Student: How can a binder grip a surface where charged side chains, a glycine-rich stretch and hydrophobic strand residues lie close together?

Tutor: It has to pair charges and cover greasy groups without crowding the backbone. That is the problem posed by this site on the hypervirulence associated TUDOR domain-containing protein from Pleosporaceae. Every structure and binding outcome here is computed, not measured in an assay.

Student: The target sequence is: MARPKTPVNAKAQSKYAKGDRVWVFYDVEWELGTVNGPGGSSESSGRYEVARDADKPNPLVFDTSNIRKK

The starting binder, a nanobody, is: EVQLQESGGGLVQAGGSLRLSCAASGRTFSIYYMGWFRQAPGKEREFVAEINWSSGTTYYADSVKGRFTISRDNAKNTVYLQMNSLKPEDTAVYYCAALLDKPSAKLYWGQGTQVTVSS

The two are predicted to dock like this:
Amino acid sequence: MARPKTPVNAKAQSKYAKGDRVWVFYDVEWELGTVNGPGGSSESSGRYEVARDADKPNPLVFDTSNIRKK
Amino acid sequence: EVQLQESGGGLVQAGGSLRLSCAASGRTFSIYYMGWFRQAPGKEREFVAEINWSSGTTYYADSVKGRFTISRDNAKNTVYLQMNSLKPEDTAVYYCAALLDKPSAKLYWGQGTQVTVSS
Repeated sequence: MARPKTPVNAKAQSKYAKGDRVWVFYDVEWELGTVNGPGGSSESSGRYEVARDADKPNPLVFDTSNIRKK
Repeated sequence: EVQLQESGGGLVQAGGSLRLSCAASGRTFSIYYMGWFRQAPGKEREFVAEINWSSGTTYYADSVKGRFTISRDNAKNTVYLQMNSLKPEDTAVYYCAALLDKPSAKLYWGQGTQVTVSS
């Protein structure tokens, strides 16, 4: 299934900070969440741990290709 | 299902060395990254080091560059962290972490191993 269009006004970034409100692509759709911190090296891996609003106790790691600033 | 088992933690004097190991076991899977995070009491968990499993490329937090070395043994699904020139600031619980390629973006965590560096 083709990826849904990114949310309106969502911007791709290479770096994120703890507390940033973001959209993450999970499974089949973009979901809102909050960045918890790095999920690897911030410079080379581009991965962040994000607590999605729908499942806050179970944060997941996303590549920046799957993250957009809200 | 994947389990991560850390070993090698302990008490060491400043300037000393320790080597941590973390073996991944369970059903066969594709490891994307393995690495180490640490958490000192009252502080947020921080990234320490990671290795891209297929390429062997390594990444380090600035605070440990030149002192810590991450390596892997693909045959054993094991990652290592050689910690040299240890400082009291390195005192923390060290957690092994693994990011598996497909089908999940979940980060798998070990139970943690205590490293205590006395002055």

Numbering runs sequentially along each chain. My colleague thinks the binder mutation E50Y weakens binding. Is that true?

Tutor: Yes, the predicted loss is large. The binder's Glu50, in CDR2, lies against the target's Gly40, hydrogen-bonds to Ser45 and the Ser41 backbone, and forms a salt bridge with Arg47. The mutant has no reliable pose, plausibly because tyrosine brings bulk and no negative charge.

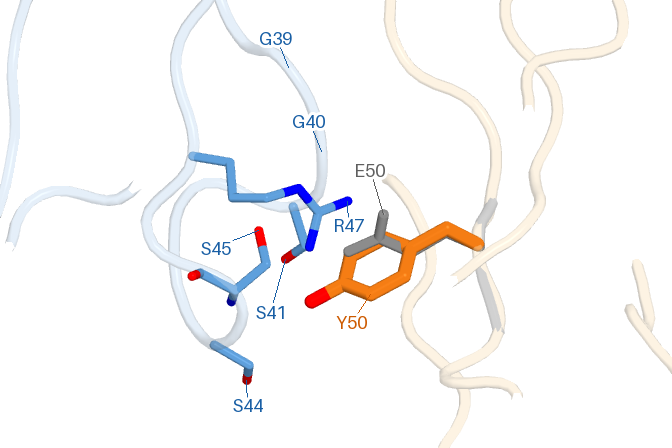
E50Y overlaid on the earlier pose near target Gly40, Ser41, Ser45 and Arg47, with the old side chain gray, the new one orange and target residues blue. Here and below, any dashes link polar atoms that lie close in one sampled model; the text goes by what most predictions agree on, which may be fewer bonds.

Student: Could Y33A give a tighter hold?

Tutor: No, the modelled hold is looser. Tyr33 in CDR1 rests against the target's Arg47, and with alanine the placement becomes uncertain. An aromatic face suits arginine's flat, charged end, which a methyl group probably cannot cover.

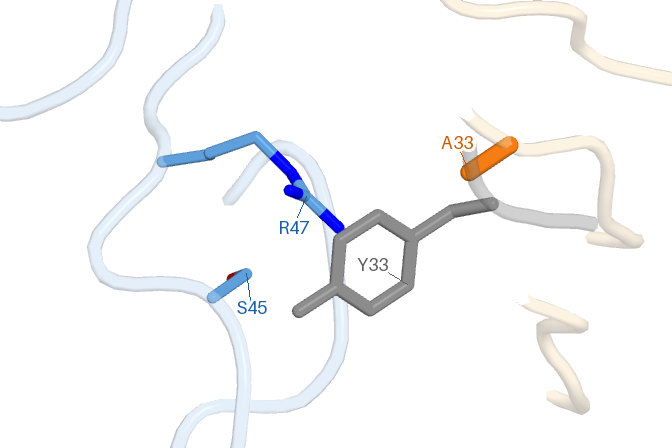
Y33A beside target Ser45 and Arg47.

Student: Does Y59R+L107M sacrifice binding strength?

Tutor: No, predicted strength improves, and this becomes the working design. In CDR2, Tyr59 touches the target's Ser41 and Ser44; arginine keeps Ser41, drops Ser44 and forms a salt bridge with Glu43. In CDR3, Leu107 touches the target's Val61, while the longer, flexible methionine also reaches Gly39. Either could help, but they arrive together, so neither can take the credit.

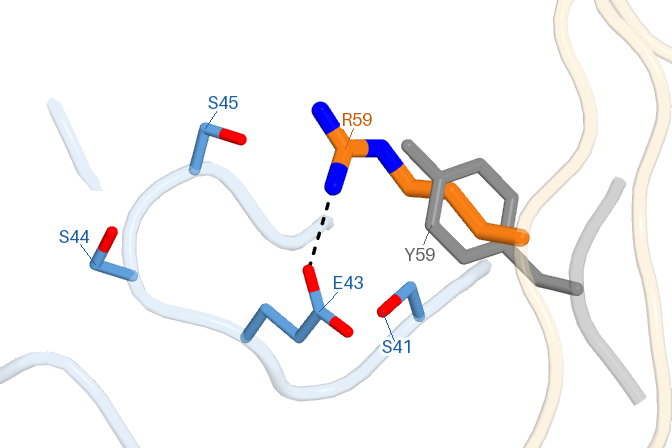
Y59R with target Ser41, Glu43, Ser44 and Ser45.

Student: With L99F, does the binder hold on as well as before?

Tutor: No, it is expected to hold far less well. Leu99 in CDR3 sits against the target's Arg47 and Val61, and phenylalanine yields no dependable pose. Both are hydrophobic, so I suspect the rigid ring fits the space badly.

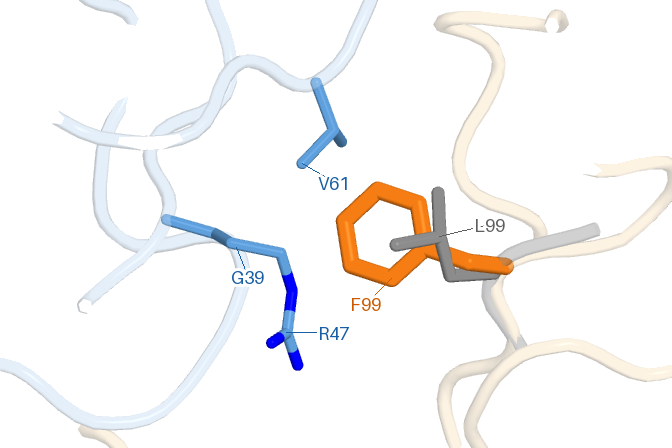
L99F overlaid on the earlier pose near target Gly39, Arg47 and Val61.

Student: True or false: S104N strengthens binding.

Tutor: True, computed binding improves, and Asn104 joins the working design. Ser104 in CDR3 only grazes the target's Leu60, whereas asparagine settles against Tyr26. The larger side chain may simply reach an aromatic surface that serine misses.

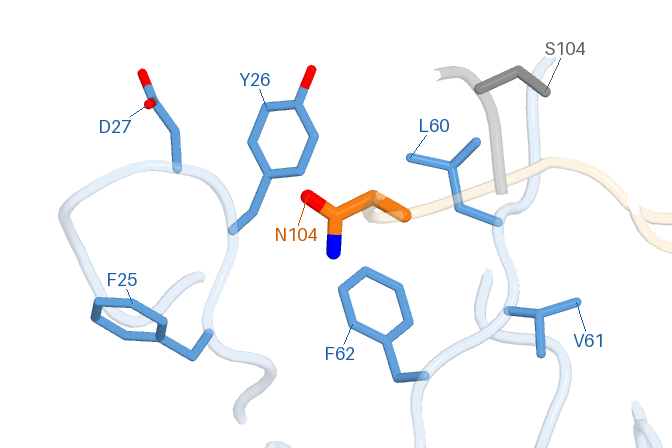
S104N near target Tyr26, Leu60 and Phe62, with the old binder overlaid on the new pose.

Student: Would K106R bind more weakly than the working design, or more strongly?

Tutor: Probably neither; the predictions are roughly equal, so Lys106 stays. Either side chain at this CDR3 position just brushes the target's Pro59, Leu60 and Val61. The swap keeps the positive charge and adds no contact.

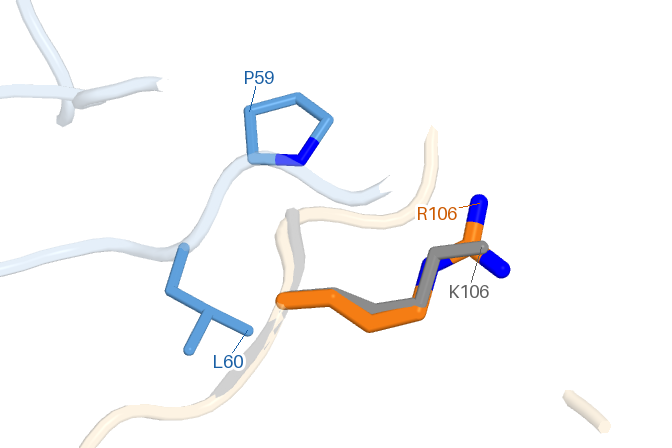
K106R beside target Pro59 and Leu60.

Student: Is my colleague right that E50R binds more poorly?

Tutor: Yes, far more poorly in the prediction. Glu50 pairs with the target's Arg47 and the Ser41 backbone, and the mutant finds no convincing pose. Arginine would put a positive charge beside another, so repulsion is a likely contributor.

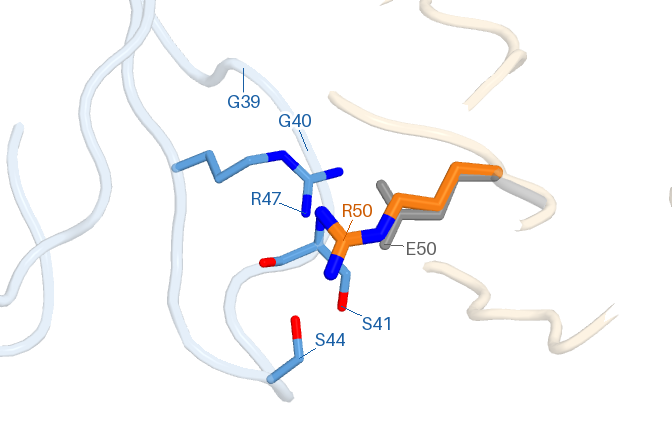
E50R overlaid on the earlier pose near target Gly40, Ser41 and Arg47.

Student: Might N104P tighten the hold?

Tutor: Yes, the predicted hold is tighter, and proline is carried forward. Asn104 touches the target's Tyr26; Pro104 meets both Tyr26 and Phe62. The binder's neighboring Pro103 also gains contacts with the target's Val61, Phe62 and Asp63. Proline rings sit well against aromatics, and two consecutive prolines may stiffen CDR3 into a shape that follows this strand.

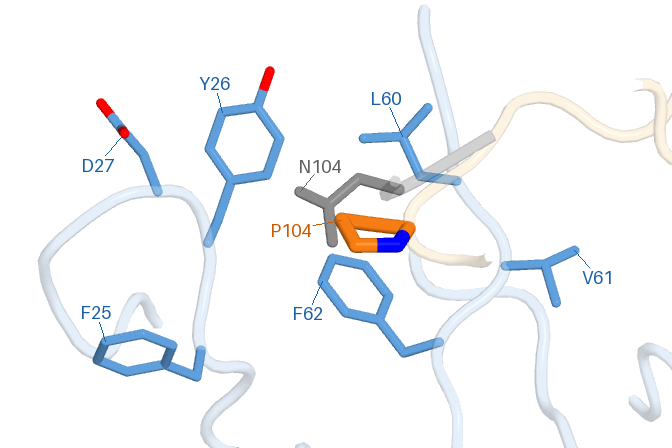
N104P among target Tyr26, Leu60, Val61 and Phe62.

Student: Does L99K cost binding strength?

Tutor: Yes, a great deal of predicted strength is lost. Leu99 covers the target's Val61, while lysine leaves the pose unresolved. A charge is presumably unwelcome on that greasy spot, especially near the target's Arg47. Taken with phenylalanine, this suggests that both shape and hydrophobicity matter.

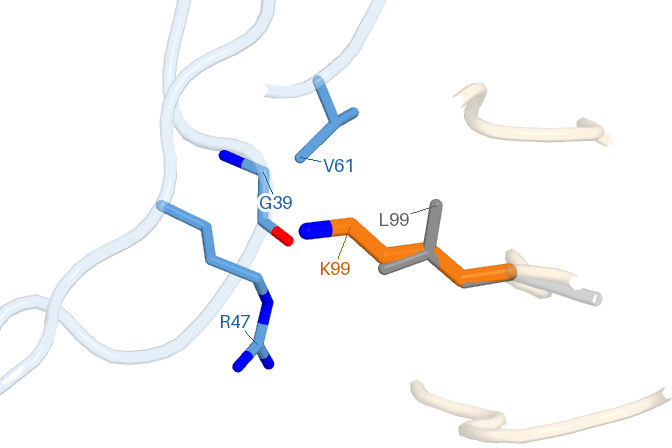
L99K overlaid on the earlier pose near target Gly39, Arg47 and Val61.

Student: Does P104A hold on as well as the working design?

Tutor: No, its modelled hold is much weaker. Pro104 lies against the target's Tyr26 and Phe62, but the alanine mutant cannot be placed reliably. Losing the ring probably removes both contact surface and backbone restraint.

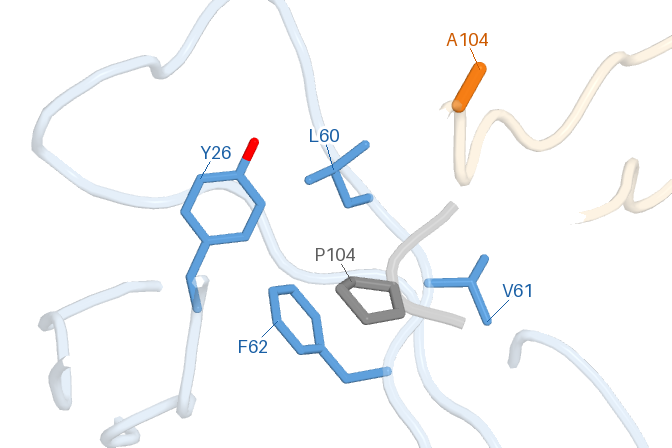
P104A overlaid on the earlier pose near target Tyr26 and Phe62.

Student: True or false: K106L improves binding.

Tutor: False; predicted binding gets much weaker. Lys106 only skims the target's Pro59 and Leu60, yet leucine gives no trustworthy pose. Those faint contacts don't explain the loss. Since arginine is tolerated earlier, a long, positive side chain may matter, perhaps for the loop's shape.

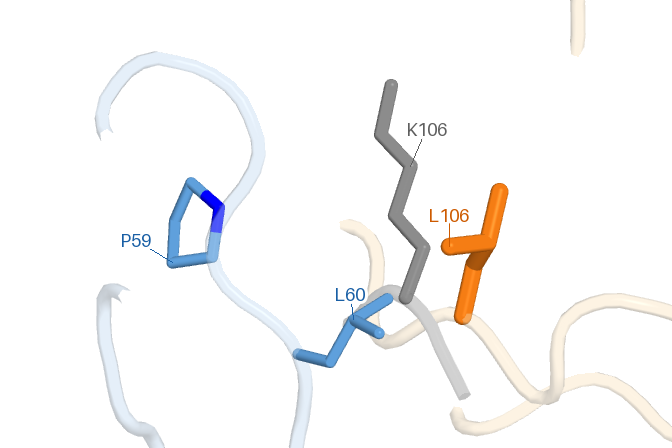
K106L overlaid on the earlier pose near target Pro59 and Leu60.

Student: Would E50D+M107V bind more weakly or more strongly?

Tutor: Much more weakly, by the prediction. Asp50 makes no lasting contact, giving up glutamate's links to the target's Ser41 and Arg47. Val107 keeps the target's Val61 but loses methionine's contact with Gly39. A salt bridge from the binder's Lys65 to the target's Glu43 also disappears. Both replacements are shorter, suggesting inadequate reach, though their effects cannot be separated.

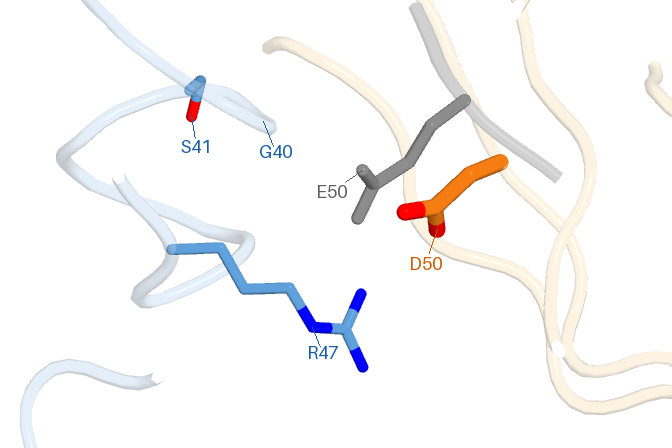
E50D with target Gly40, Ser41 and Arg47.

Student: My colleague expects E50T to bind more poorly. Do you agree?

Tutor: I do; the computed drop is large, and no clear pose emerges. Threonine can hydrogen-bond, but it is short and neutral, so it probably cannot span the target's Ser41 backbone and Arg47 as Glu50 does.

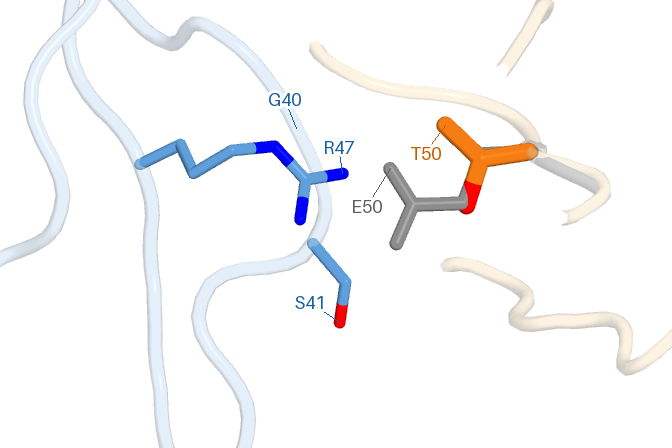
E50T overlaid on the earlier pose near target Gly40, Ser41 and Arg47.

Student: Could E50Y give a tighter hold in the present working design?

Tutor: No, the predicted hold is again far looser. Glutamate's bonds to the target's Ser41 and Arg47 give way to an uncertain pose. The mutations adopted since the start apparently cannot compensate for losing that carboxylate.

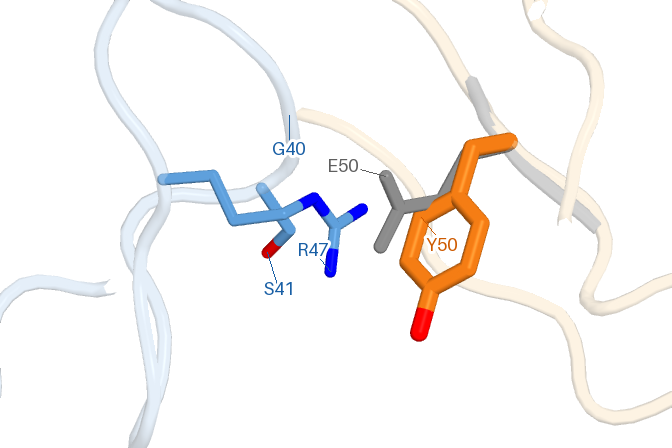
E50Y overlaid on the working design's pose near target Gly40, Ser41 and Arg47.

Student: Does P103I sacrifice strength?

Tutor: Yes, modelled strength falls. Isoleucine keeps Pro103's contacts with the target's Val61, Phe62 and Asp63 and adds Arg47, while the binder's Pro104 picks up the target's Leu60. The contacts alone don't account for a decline; a more flexible loop might.

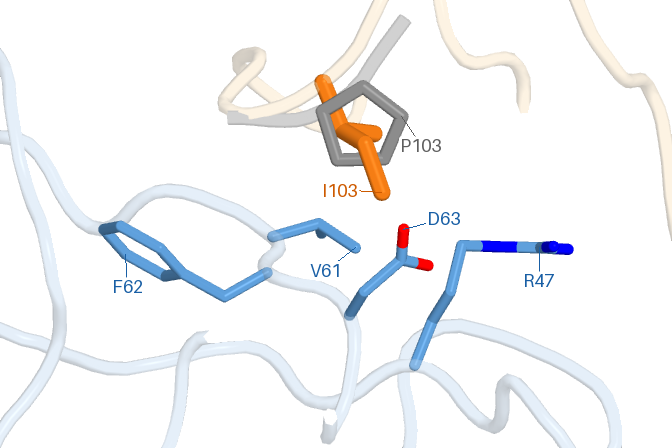
P103I with target Arg47, Val61, Phe62 and Asp63.

Student: Does P104H still hold on as well?

Tutor: No, it is predicted to hold far less well. Histidine keeps the target's Tyr26 but loses Phe62, and the binder's Pro103 comes away from the target's Val61, Phe62 and Asp63. This undoes the contacts gained with Pro104, supporting the idea that it positions its neighbor.

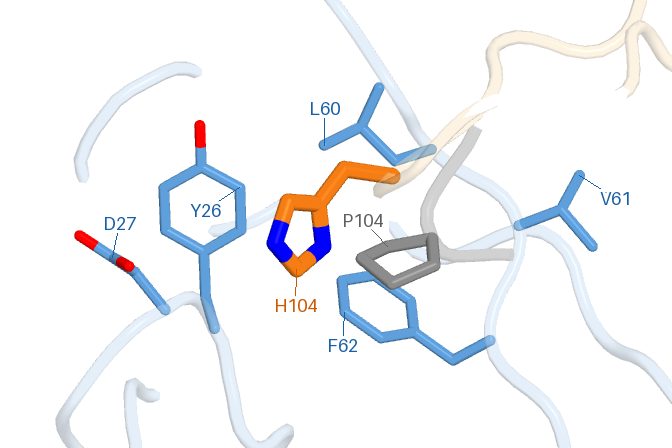
P104H near target Tyr26, Val61 and Phe62.

Student: Which design is best overall?

Tutor: The one carrying Y59R+S104P+L107M, with a confidently modelled interface and far better predicted binding than the start: EVQLQESGGGLVQAGGSLRLSCAASGRTFSIYYMGWFRQAPGKEREFVAEINWSSGTTRYADSVKGRFTISRDNAKNTVYLQMNSLKPEDTAVYYCAALLDKPPAKMYWGQGTQVTVSS

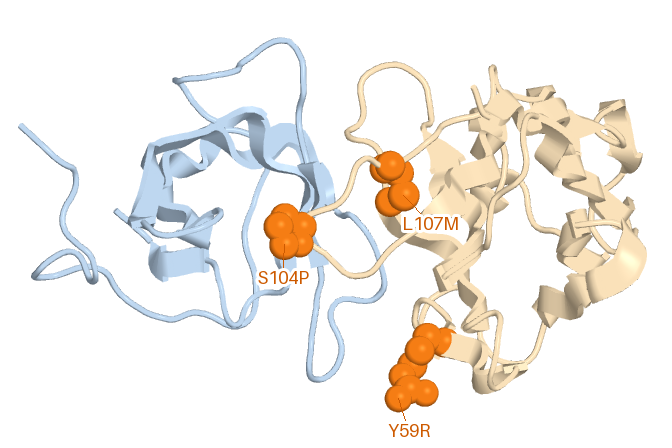
The final complex, with the target pale blue, the binder pale orange and side chains that differ from the start as orange spheres.

Student: So what does this target want from a binder?

Tutor: The predictions favor a glutamate at binder position 50, reaching the target's Arg47 and Ser41 backbone, with the binder's aromatic Tyr33 against that arginine. In CDR3 they favor Leu99 on the target's Val61, Pro103 along Val61 to Asp63, and Pro104 against Tyr26 and Phe62, while the binder's Ala105 hydrogen-bonds backbone to backbone with Val61.

Arg59 and Met107 are favored as a pair, although in the final model the binder's Arg59 touches only the target's Ser41, and framework Lys65 supplies the salt bridge to Glu43. Other framework contacts, untested by mutation, include Phe37 and Phe47 on the target's glycine-rich stretch, and Arg45 and Trp109 with its Glu49.

On the binder, the predictions argue against removing the charge at 50, trimming Tyr33, putting a ring or charge at 99, replacing either proline, or exchanging the positive side chain at 106 for leucine.